The target is the cAMP-binding domain of CRP or a regulatory subunit of cAMP-dependent protein kinases, from Peptostreptococcaceae.

Target sequence: MKELFRKDYPMFKLVLNSKPDILDKWEVLDFEKDEVICKYNEVYEYFCVLLKGSINIYHTSEKGKTYSQSVYKEGSYFGELEIFHSLPYVCEIKAMNRVRLIRLKKCYFEKWINSDNEVAIYILKSLCKTSYELSKKAIVDTLYSLKFRICDYLITSYESRVKKEHNKFYISKDHLSEHFVVTRRSINRILKDIHDKGYISVYRDKIEILDIDSLIDERESERY

Starting minibinder sequence: SIFDEILLFHLSQLTEKLLDNGIKASNILKAVKSLFEENGISPEFFEEFLKIFKKILKEKKKS

Computed backbone of the complex, before any changes:
Amino acid sequence: MKELFRKDYPMFKLVLNSKPDILDKWEVLDFEKDEVICKYNEVYEYFCVLLKGSINIYHTSEKGKTYSQSVYKEGSYFGELEIFHSLPYVCEIKAMNRVRLIRLKKCYFEKWINSDNEVAIYILKSLCKTSYELSKKAIVDTLYSLKFRICDYLITSYESRVKKEHNKFYISKDHLSEHFVVTRRSINRILKDIHDKGYISVYRDKIEILDIDSLIDERESERY
Amino acid sequence: SIFDEILLFHLSQLTEKLLDNGIKASNILKAVKSLFEENGISPEFFEEFLKIFKKILKEKKKS
């Protein structure tokens, strides 16, 4: 067991310090590049720790569209959200390279957390941070209109550009739809409104800022 | 504030879920307190959470 942990990650220390009746319950699994670790729409009742390699986690909406992709590396863990959070999304997990992970069944994960306060605090801090971030996102979604958020995105992109001729930039409408978790119809309605006012020009996925000061004013007129 | 109400809602839902899964109340409080300290959230607001937390504990003891 100890030889499986070559680096000094906090989660590795927590696993190695677990009592024998929990330590014996960890399963070691190996995956080759592109192997599926967790299939989309499957119930997976395991807590997992990544010992070696990298994985892709694809998050999917209720409508089956992938809206985000996360890369987890050695020392990372996953599965605690599915055990404790009632979040309405499903993910698919695939190995990016040769992967070794250990996993613990939900019943033993619950025993581990309840028998080791250090483990419990470590995991609970992560869950509380998720709740905090959800609250921040809910404030933005509740207090700021979609139009405000799109304007703010465009203004921020404009201000981050390299000076000179960069009043034009490429932005995917699919990217906006995924970023804001709204339909393309909603994105198109807002972009058309701003375009018709003369503040931007939209060609397929290419946007030109025509009047940055008016776009800023439009953003402020949408403020909660 | 609206943020405070939304955060309390999310933390309350998490707390109920954790308690239903047998997680120790003391560990839940330590984690929430750590979150508040790390993000500069006022002690007065933590007292509001404590009121809700105690109410949740009472309701679960009665069931």

All structures and binding effects here are computed predictions, and none has been measured.

## Step 1: N27A

Problem: The template, meaning the best design so far, is initially the starting binder. Its N27, in helix 2, hydrogen-bonds to target N117 and touches A120 and I121. Is the N27A variant predicted to gain or lose affinity?

Solution: It loses a great deal of predicted affinity, and no reliable bound structure emerges. Alanine is shorter and has no amide, so it probably gives up both the hydrogen bond and some close packing. The template stays.

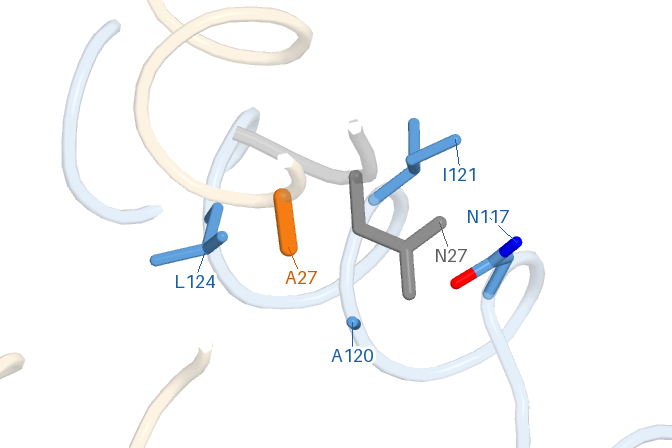
N27A beside target N117, A120 and I121, with the old side chain gray, the new one orange and target residues blue. Each close-up shows one of several predicted models, with close polar atoms joined by dashes; the text goes by what most predictions agree on, which may be fewer bonds.

## Step 2: N27I

Problem: The same binder asparagine, bonded to target N117 and lying against A120 and I121, becomes isoleucine. Does the model suggest that N27I favors binding or disfavors it?

Solution: It disfavors predicted binding, so N27 stays. Isoleucine touches only target A120. Nearby, binder K24 loses its own bond to N117, and binder I23 leaves target F84 and L124. Both swaps at position 27 suggest that hydrophobic contact cannot replace a polar partner for N117.

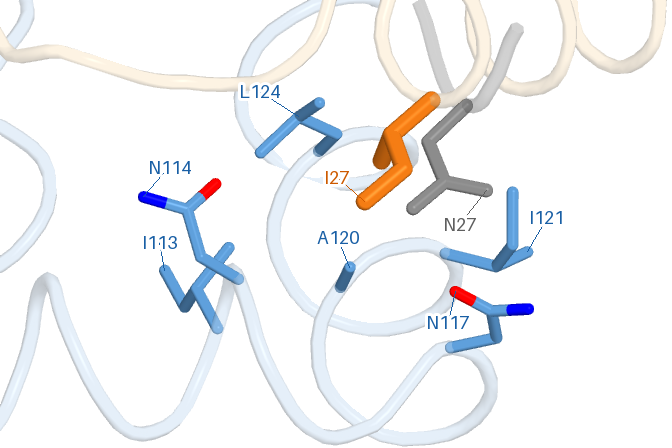
N27I with target N114, N117, A120, I121 and L124.

## Step 3: I6E

Problem: Binder I6, in helix 1, rests against target S135, A138 and I139. Is the design expected to bind worse than the template after I6E?

Solution: No, predicted binding is about the same, and the swap is not kept. Glutamate still touches S135 and A138, and positions 6 and 7 gain backbone hydrogen bonds to S135. Binder I2 and position 6 lose target I139, while binder H10 loses its bond to S135. The gains and losses may simply cancel.

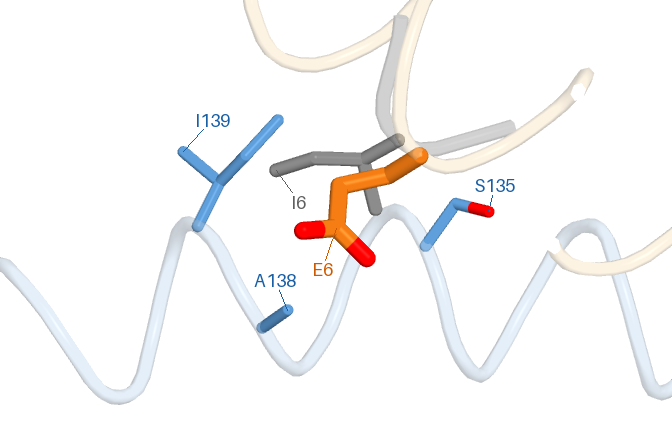
I6E with target S135, A138 and I139.

## Step 4: I23E

Problem: Binder I23, in the loop between helices 1 and 2, nestles against target F84, I113 and L124. In the prediction, does I23E gain or lose affinity?

Solution: Predicted affinity falls sharply, and the model cannot place the binder with confidence. Those target residues form a hydrophobic patch, where a carboxylate would probably shed water without finding a compensating charge. The template is unchanged.

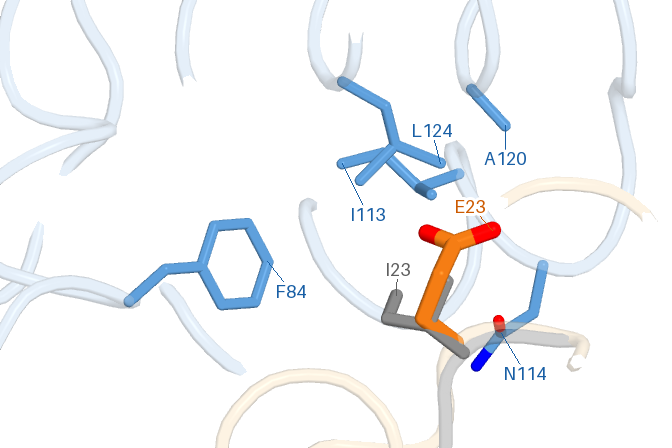
I23E near target F84, I113 and L124, with the two designs superimposed.

## Step 5: H10L

Problem: Binder H10, in helix 1, touches target S131, L134 and S135 and hydrogen-bonds to S135. Does H10L favor or disfavor computed binding?

Solution: It strongly disfavors computed binding, leaving no trustworthy complex, and is dropped. With serines on the facing surface, this site may be poorly suited to a branched, wholly nonpolar side chain.

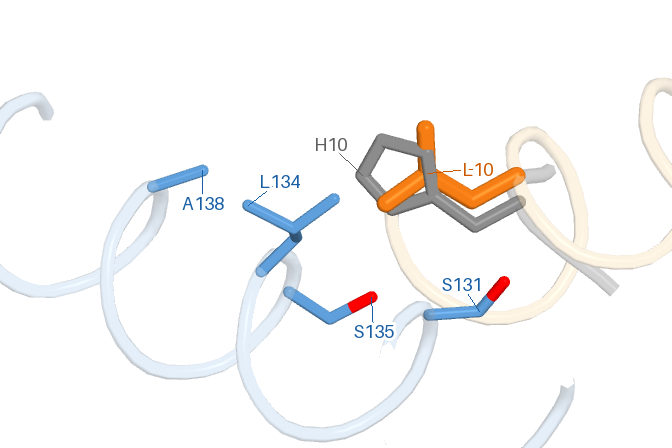
H10L with target S131, L134, S135 and A138.

## Step 6: H10R

Problem: The histidine at binder position 10, which meets target S131 and L134 and bonds to S135, now becomes arginine. Is the design a worse predicted binder after H10R?

Solution: No, it is predicted to bind better, and H10R enters the template. Arginine touches the same target residues without the hydrogen bond, so that bond appears dispensable. Binder N27 also loses target A120, and binder S34 loses K125. The contacts do not explain the gain, though a flexible chain with a polar tip may suit this mixed surface better than leucine does.

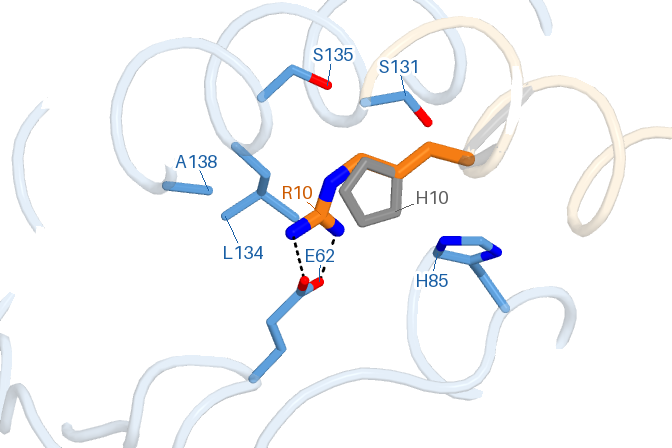
H10R near target S131, L134 and S135, with the two designs superimposed.

## Step 7: L18I

Problem: Binder L18, in helix 1, lies against target F84 and L124. Should we expect the L18I variant to gain or lose affinity?

Solution: It loses predicted affinity, so L18 remains. Isoleucine keeps the same partners, and binder N21 and S34 even gain hydrogen bonds, to the target's F84 backbone and K125 respectively. However, binder I23 loses target L124. Branching close to the backbone may fit this part of the helix badly and disturb the neighboring loop.

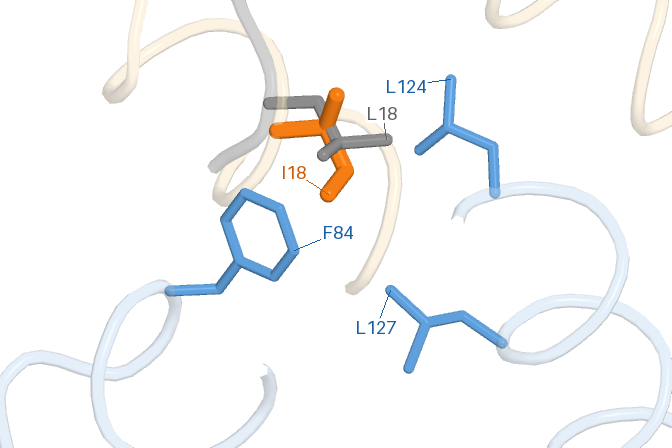
L18I with target F84, L124 and L127.

## Step 8: L14M+L35D

Problem: Binder L14, in helix 1, touches target L127 and C128, while binder L35, in helix 2, touches C128 and Y132. Is L14M+L35D predicted to favor binding or disfavor it?

Solution: It heavily disfavors predicted binding and yields no dependable structure of the complex. Aspartate is the likelier culprit, since it brings charge to a largely nonpolar contact, whereas methionine remains hydrophobic. Neither swap is tested alone, so the blame is uncertain. Both leucines stay.

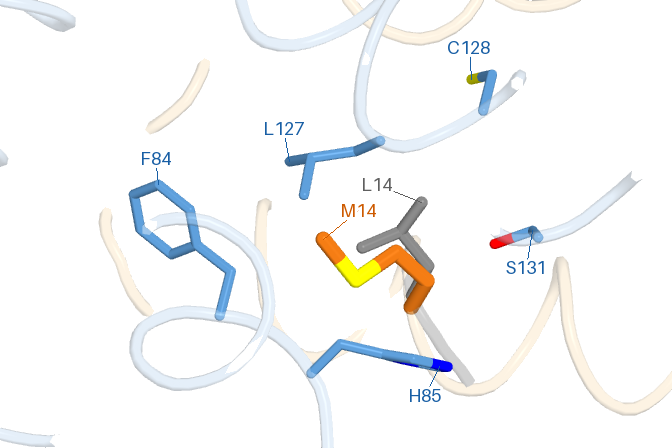
L14M near target L127, C128 and S131, with the two designs superimposed.

## Step 9: N21Y

Problem: Binder N21, at the end of helix 1, touches target F84. Does the model make the design a worse binder than the template after N21Y?

Solution: Yes, modelled binding is worse, and the swap is set aside. Tyrosine reaches target I83, F84, E110 and I113 and hydrogen-bonds to E110, while binder S34 gains a bond to target K125. These contacts do not account for the decline, and they show that a broader interface need not be predicted to bind more tightly.

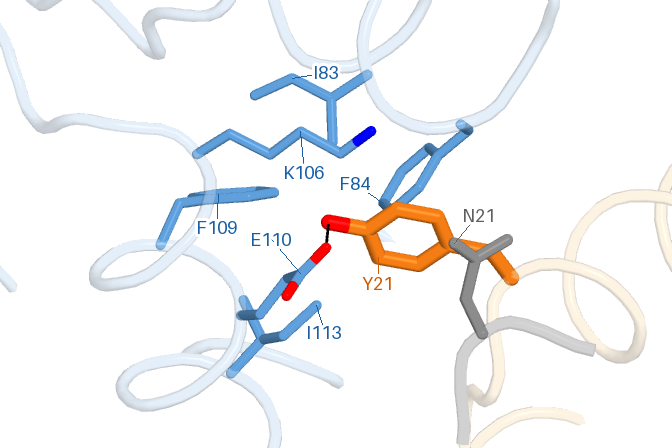
N21Y with target I83, F84, E110 and I113.

## Step 10: L7G

Problem: Binder L7, in helix 1, sits against target Y132 and S135. Does computed affinity rise or fall with L7G?

Solution: Computed affinity falls steeply, and the binder's placement becomes uncertain. Glycine removes the side chain that covers the Y132 ring and also tends to destabilize helices. Either effect could contribute. The template keeps L7.

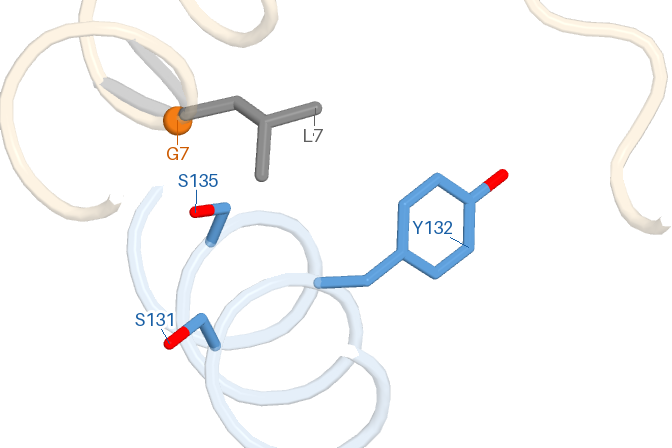
L7G near target S131, Y132 and S135, with the two designs superimposed.

## Step 11: I23Y

Problem: In the current template, the binder's loop residue I23 touches target I113 and L124. Is I23Y expected to favor binding or disfavor it?

Solution: It favors predicted binding and joins H10R in the template. Tyrosine keeps both partners and hydrogen-bonds to the backbone of target E80. Binder K24 gains a bond to the target's N114 backbone and binder I28 meets L124, although binder K17 and K30 lose target H85 and I121 respectively. Unlike glutamate, tyrosine can plausibly cover the hydrophobic patch while offering an uncharged polar tip to the backbone beyond it.

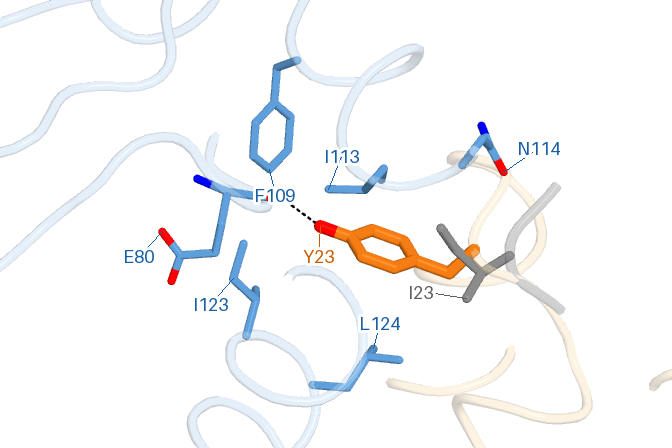
I23Y with target E80, F109, I113 and L124.

## Step 12: I2M+L18A

Problem: At opposite ends of helix 1, binder I2 touches target I139 and binder L18 now touches L124. Is predicted binding worse than the template's after I2M+L18A?

Solution: No, predicted binding is better, and both swaps are carried forward. Methionine retains I139, while alanine only grazes target L81 and L124. Binder Y23 gains contact with target L81 and A120. A smaller residue at 18 may let the tyrosine settle in, consistent with isoleucine having disturbed the loop earlier. Because the swaps come together, neither can be credited individually.

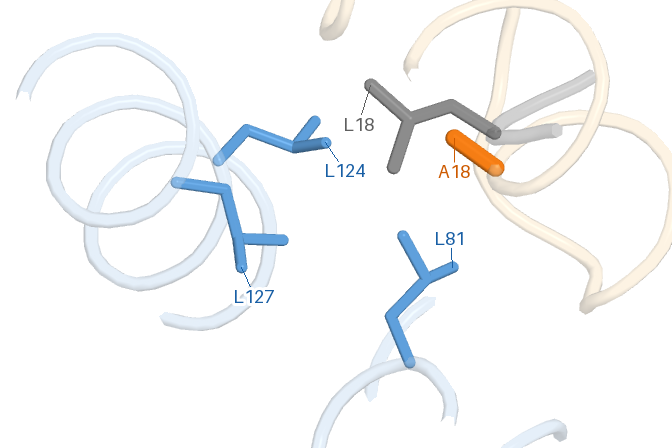
L18A with target L81, L124 and L127.

## Step 13: N21Q+K24E

Problem: Binder N21 now touches target L81. Binder K24, in the loop, lies against target N114 and hydrogen-bonds to its backbone and to N117. Does the N21Q+K24E variant gain or lose modelled affinity?

Solution: It loses much of its modelled affinity, with no convincing bound arrangement, and is discarded. Glutamate cannot donate hydrogen bonds as lysine does, which may undo the links to N114 and N117. Position 21 could also matter, since enlarging it to tyrosine lowers predicted binding too. This step cannot separate the two effects.

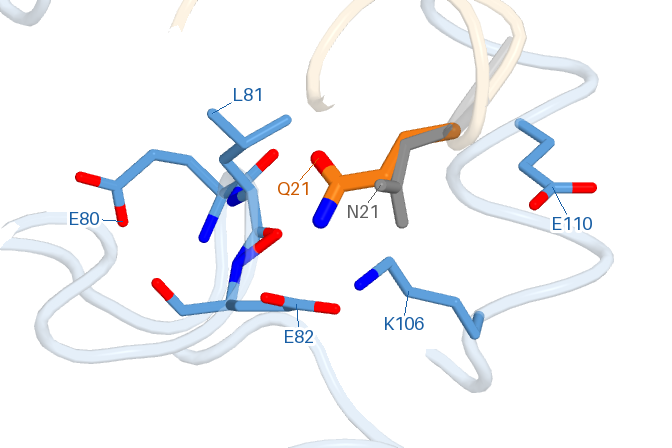
N21Q near target E80, L81 and E110, with the two designs superimposed.

## Step 14: N39E

Problem: Binder N39, at the end of helix 2, touches target Y132. Does the prediction have N39E favoring binding or disfavoring it?

Solution: Neither, it seems: predicted binding is about the same, and N39 stays. Glutamate keeps Y132 and forms a salt bridge with target K129. Binder L35 also reaches K129, and binder Y23 reaches target I123. If the salt bridge is exposed, competition from water may leave it little net value.

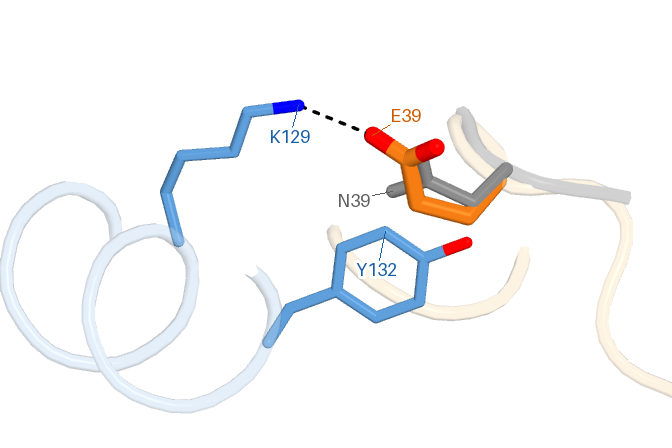
N39E with target K129 and Y132.

## Step 15: Y23V

Problem: Binder Y23 bonds to the backbone of target E80 and fits among L81, F109, I113, A120 and L124. Is the design expected to be a worse binder after Y23V?

Solution: Yes, it is predicted to bind worse, so the template retains tyrosine. Valine touches target F84, I113 and L124 but misses the other partners, including E80. Binder K24 also loses its bond to the target's N114 backbone. Across the swaps here, a nonpolar side chain appears workable, but tyrosine's reach and hydroxyl seem to add more.

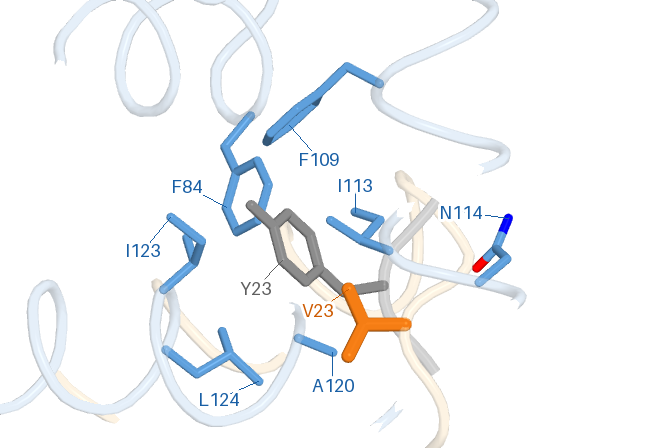
Y23V with target F84, F109, I113, A120 and L124.

## Step 16: L11F

Problem: Binder L11, in helix 1, touches target C128. Is the L11F variant computed to gain or lose affinity?

Solution: Neither; computed affinity is essentially unchanged, and the swap is not adopted. Phenylalanine extends beyond C128 to target S131 and Y132, but binder L7 loses target S135 and binder R10 loses S131. The ring may merely take over contact from its neighbors.

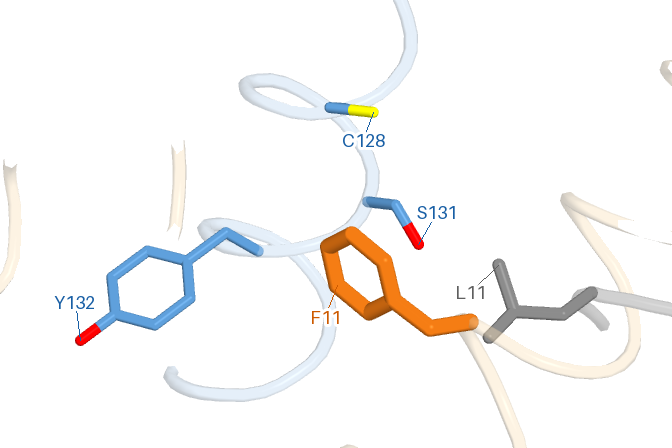
L11F with target C128, S131 and Y132.

## What the predictions favor

The best design is the template from step 12, carrying I2M+H10R+L18A+I23Y. It is predicted to bind far better than the starting binder, with a confidently modelled interface.

Final sequence: SMFDEILLFRLSQLTEKALDNGYKASNILKAVKSLFEENGISPEFFEEFLKIFKKILKEKKKS

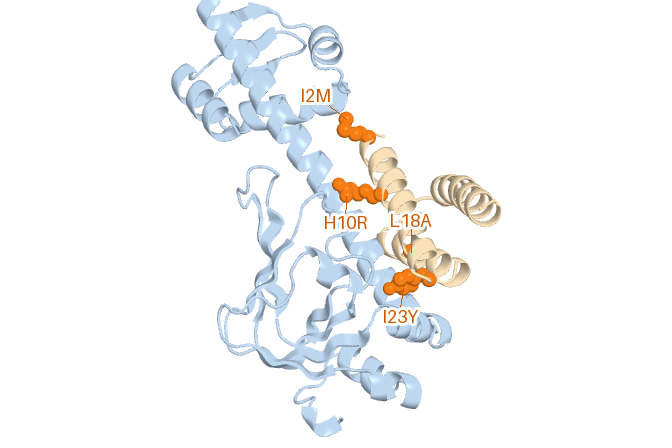
The whole final complex, with the target pale blue, the binder pale orange and side chains that differ from the start shown as orange spheres.

The predictions favor hydrophobic coverage of the target helix running from L124 to I139. Binder L7, L11, L14 and L35 cover the area around target C128 and Y132, while binder M2, F3 and I6 meet I139. At binder position 10, facing target S131, L134 and S135, arginine does better than histidine and leucine does far worse.

At binder position 23, the predictions favor tyrosine, with its ring among target L81, F109, I113 and L124 and a hydrogen bond to the E80 backbone. Alanine at binder position 18 suits this arrangement, though it is tested only alongside I2M. Target N114 and N117 appear to want polar partners, supplied by binder K24 and N27.

Binder positions 6, 11 and 39 tolerate the swaps tried without a predicted gain. The predictions argue against glycine at 7, isoleucine at 18, tyrosine at 21, glutamate or valine at 23, and nonpolar residues at 27. Acidic residues at 24 and 35 are also suspect, although that evidence comes only from paired swaps.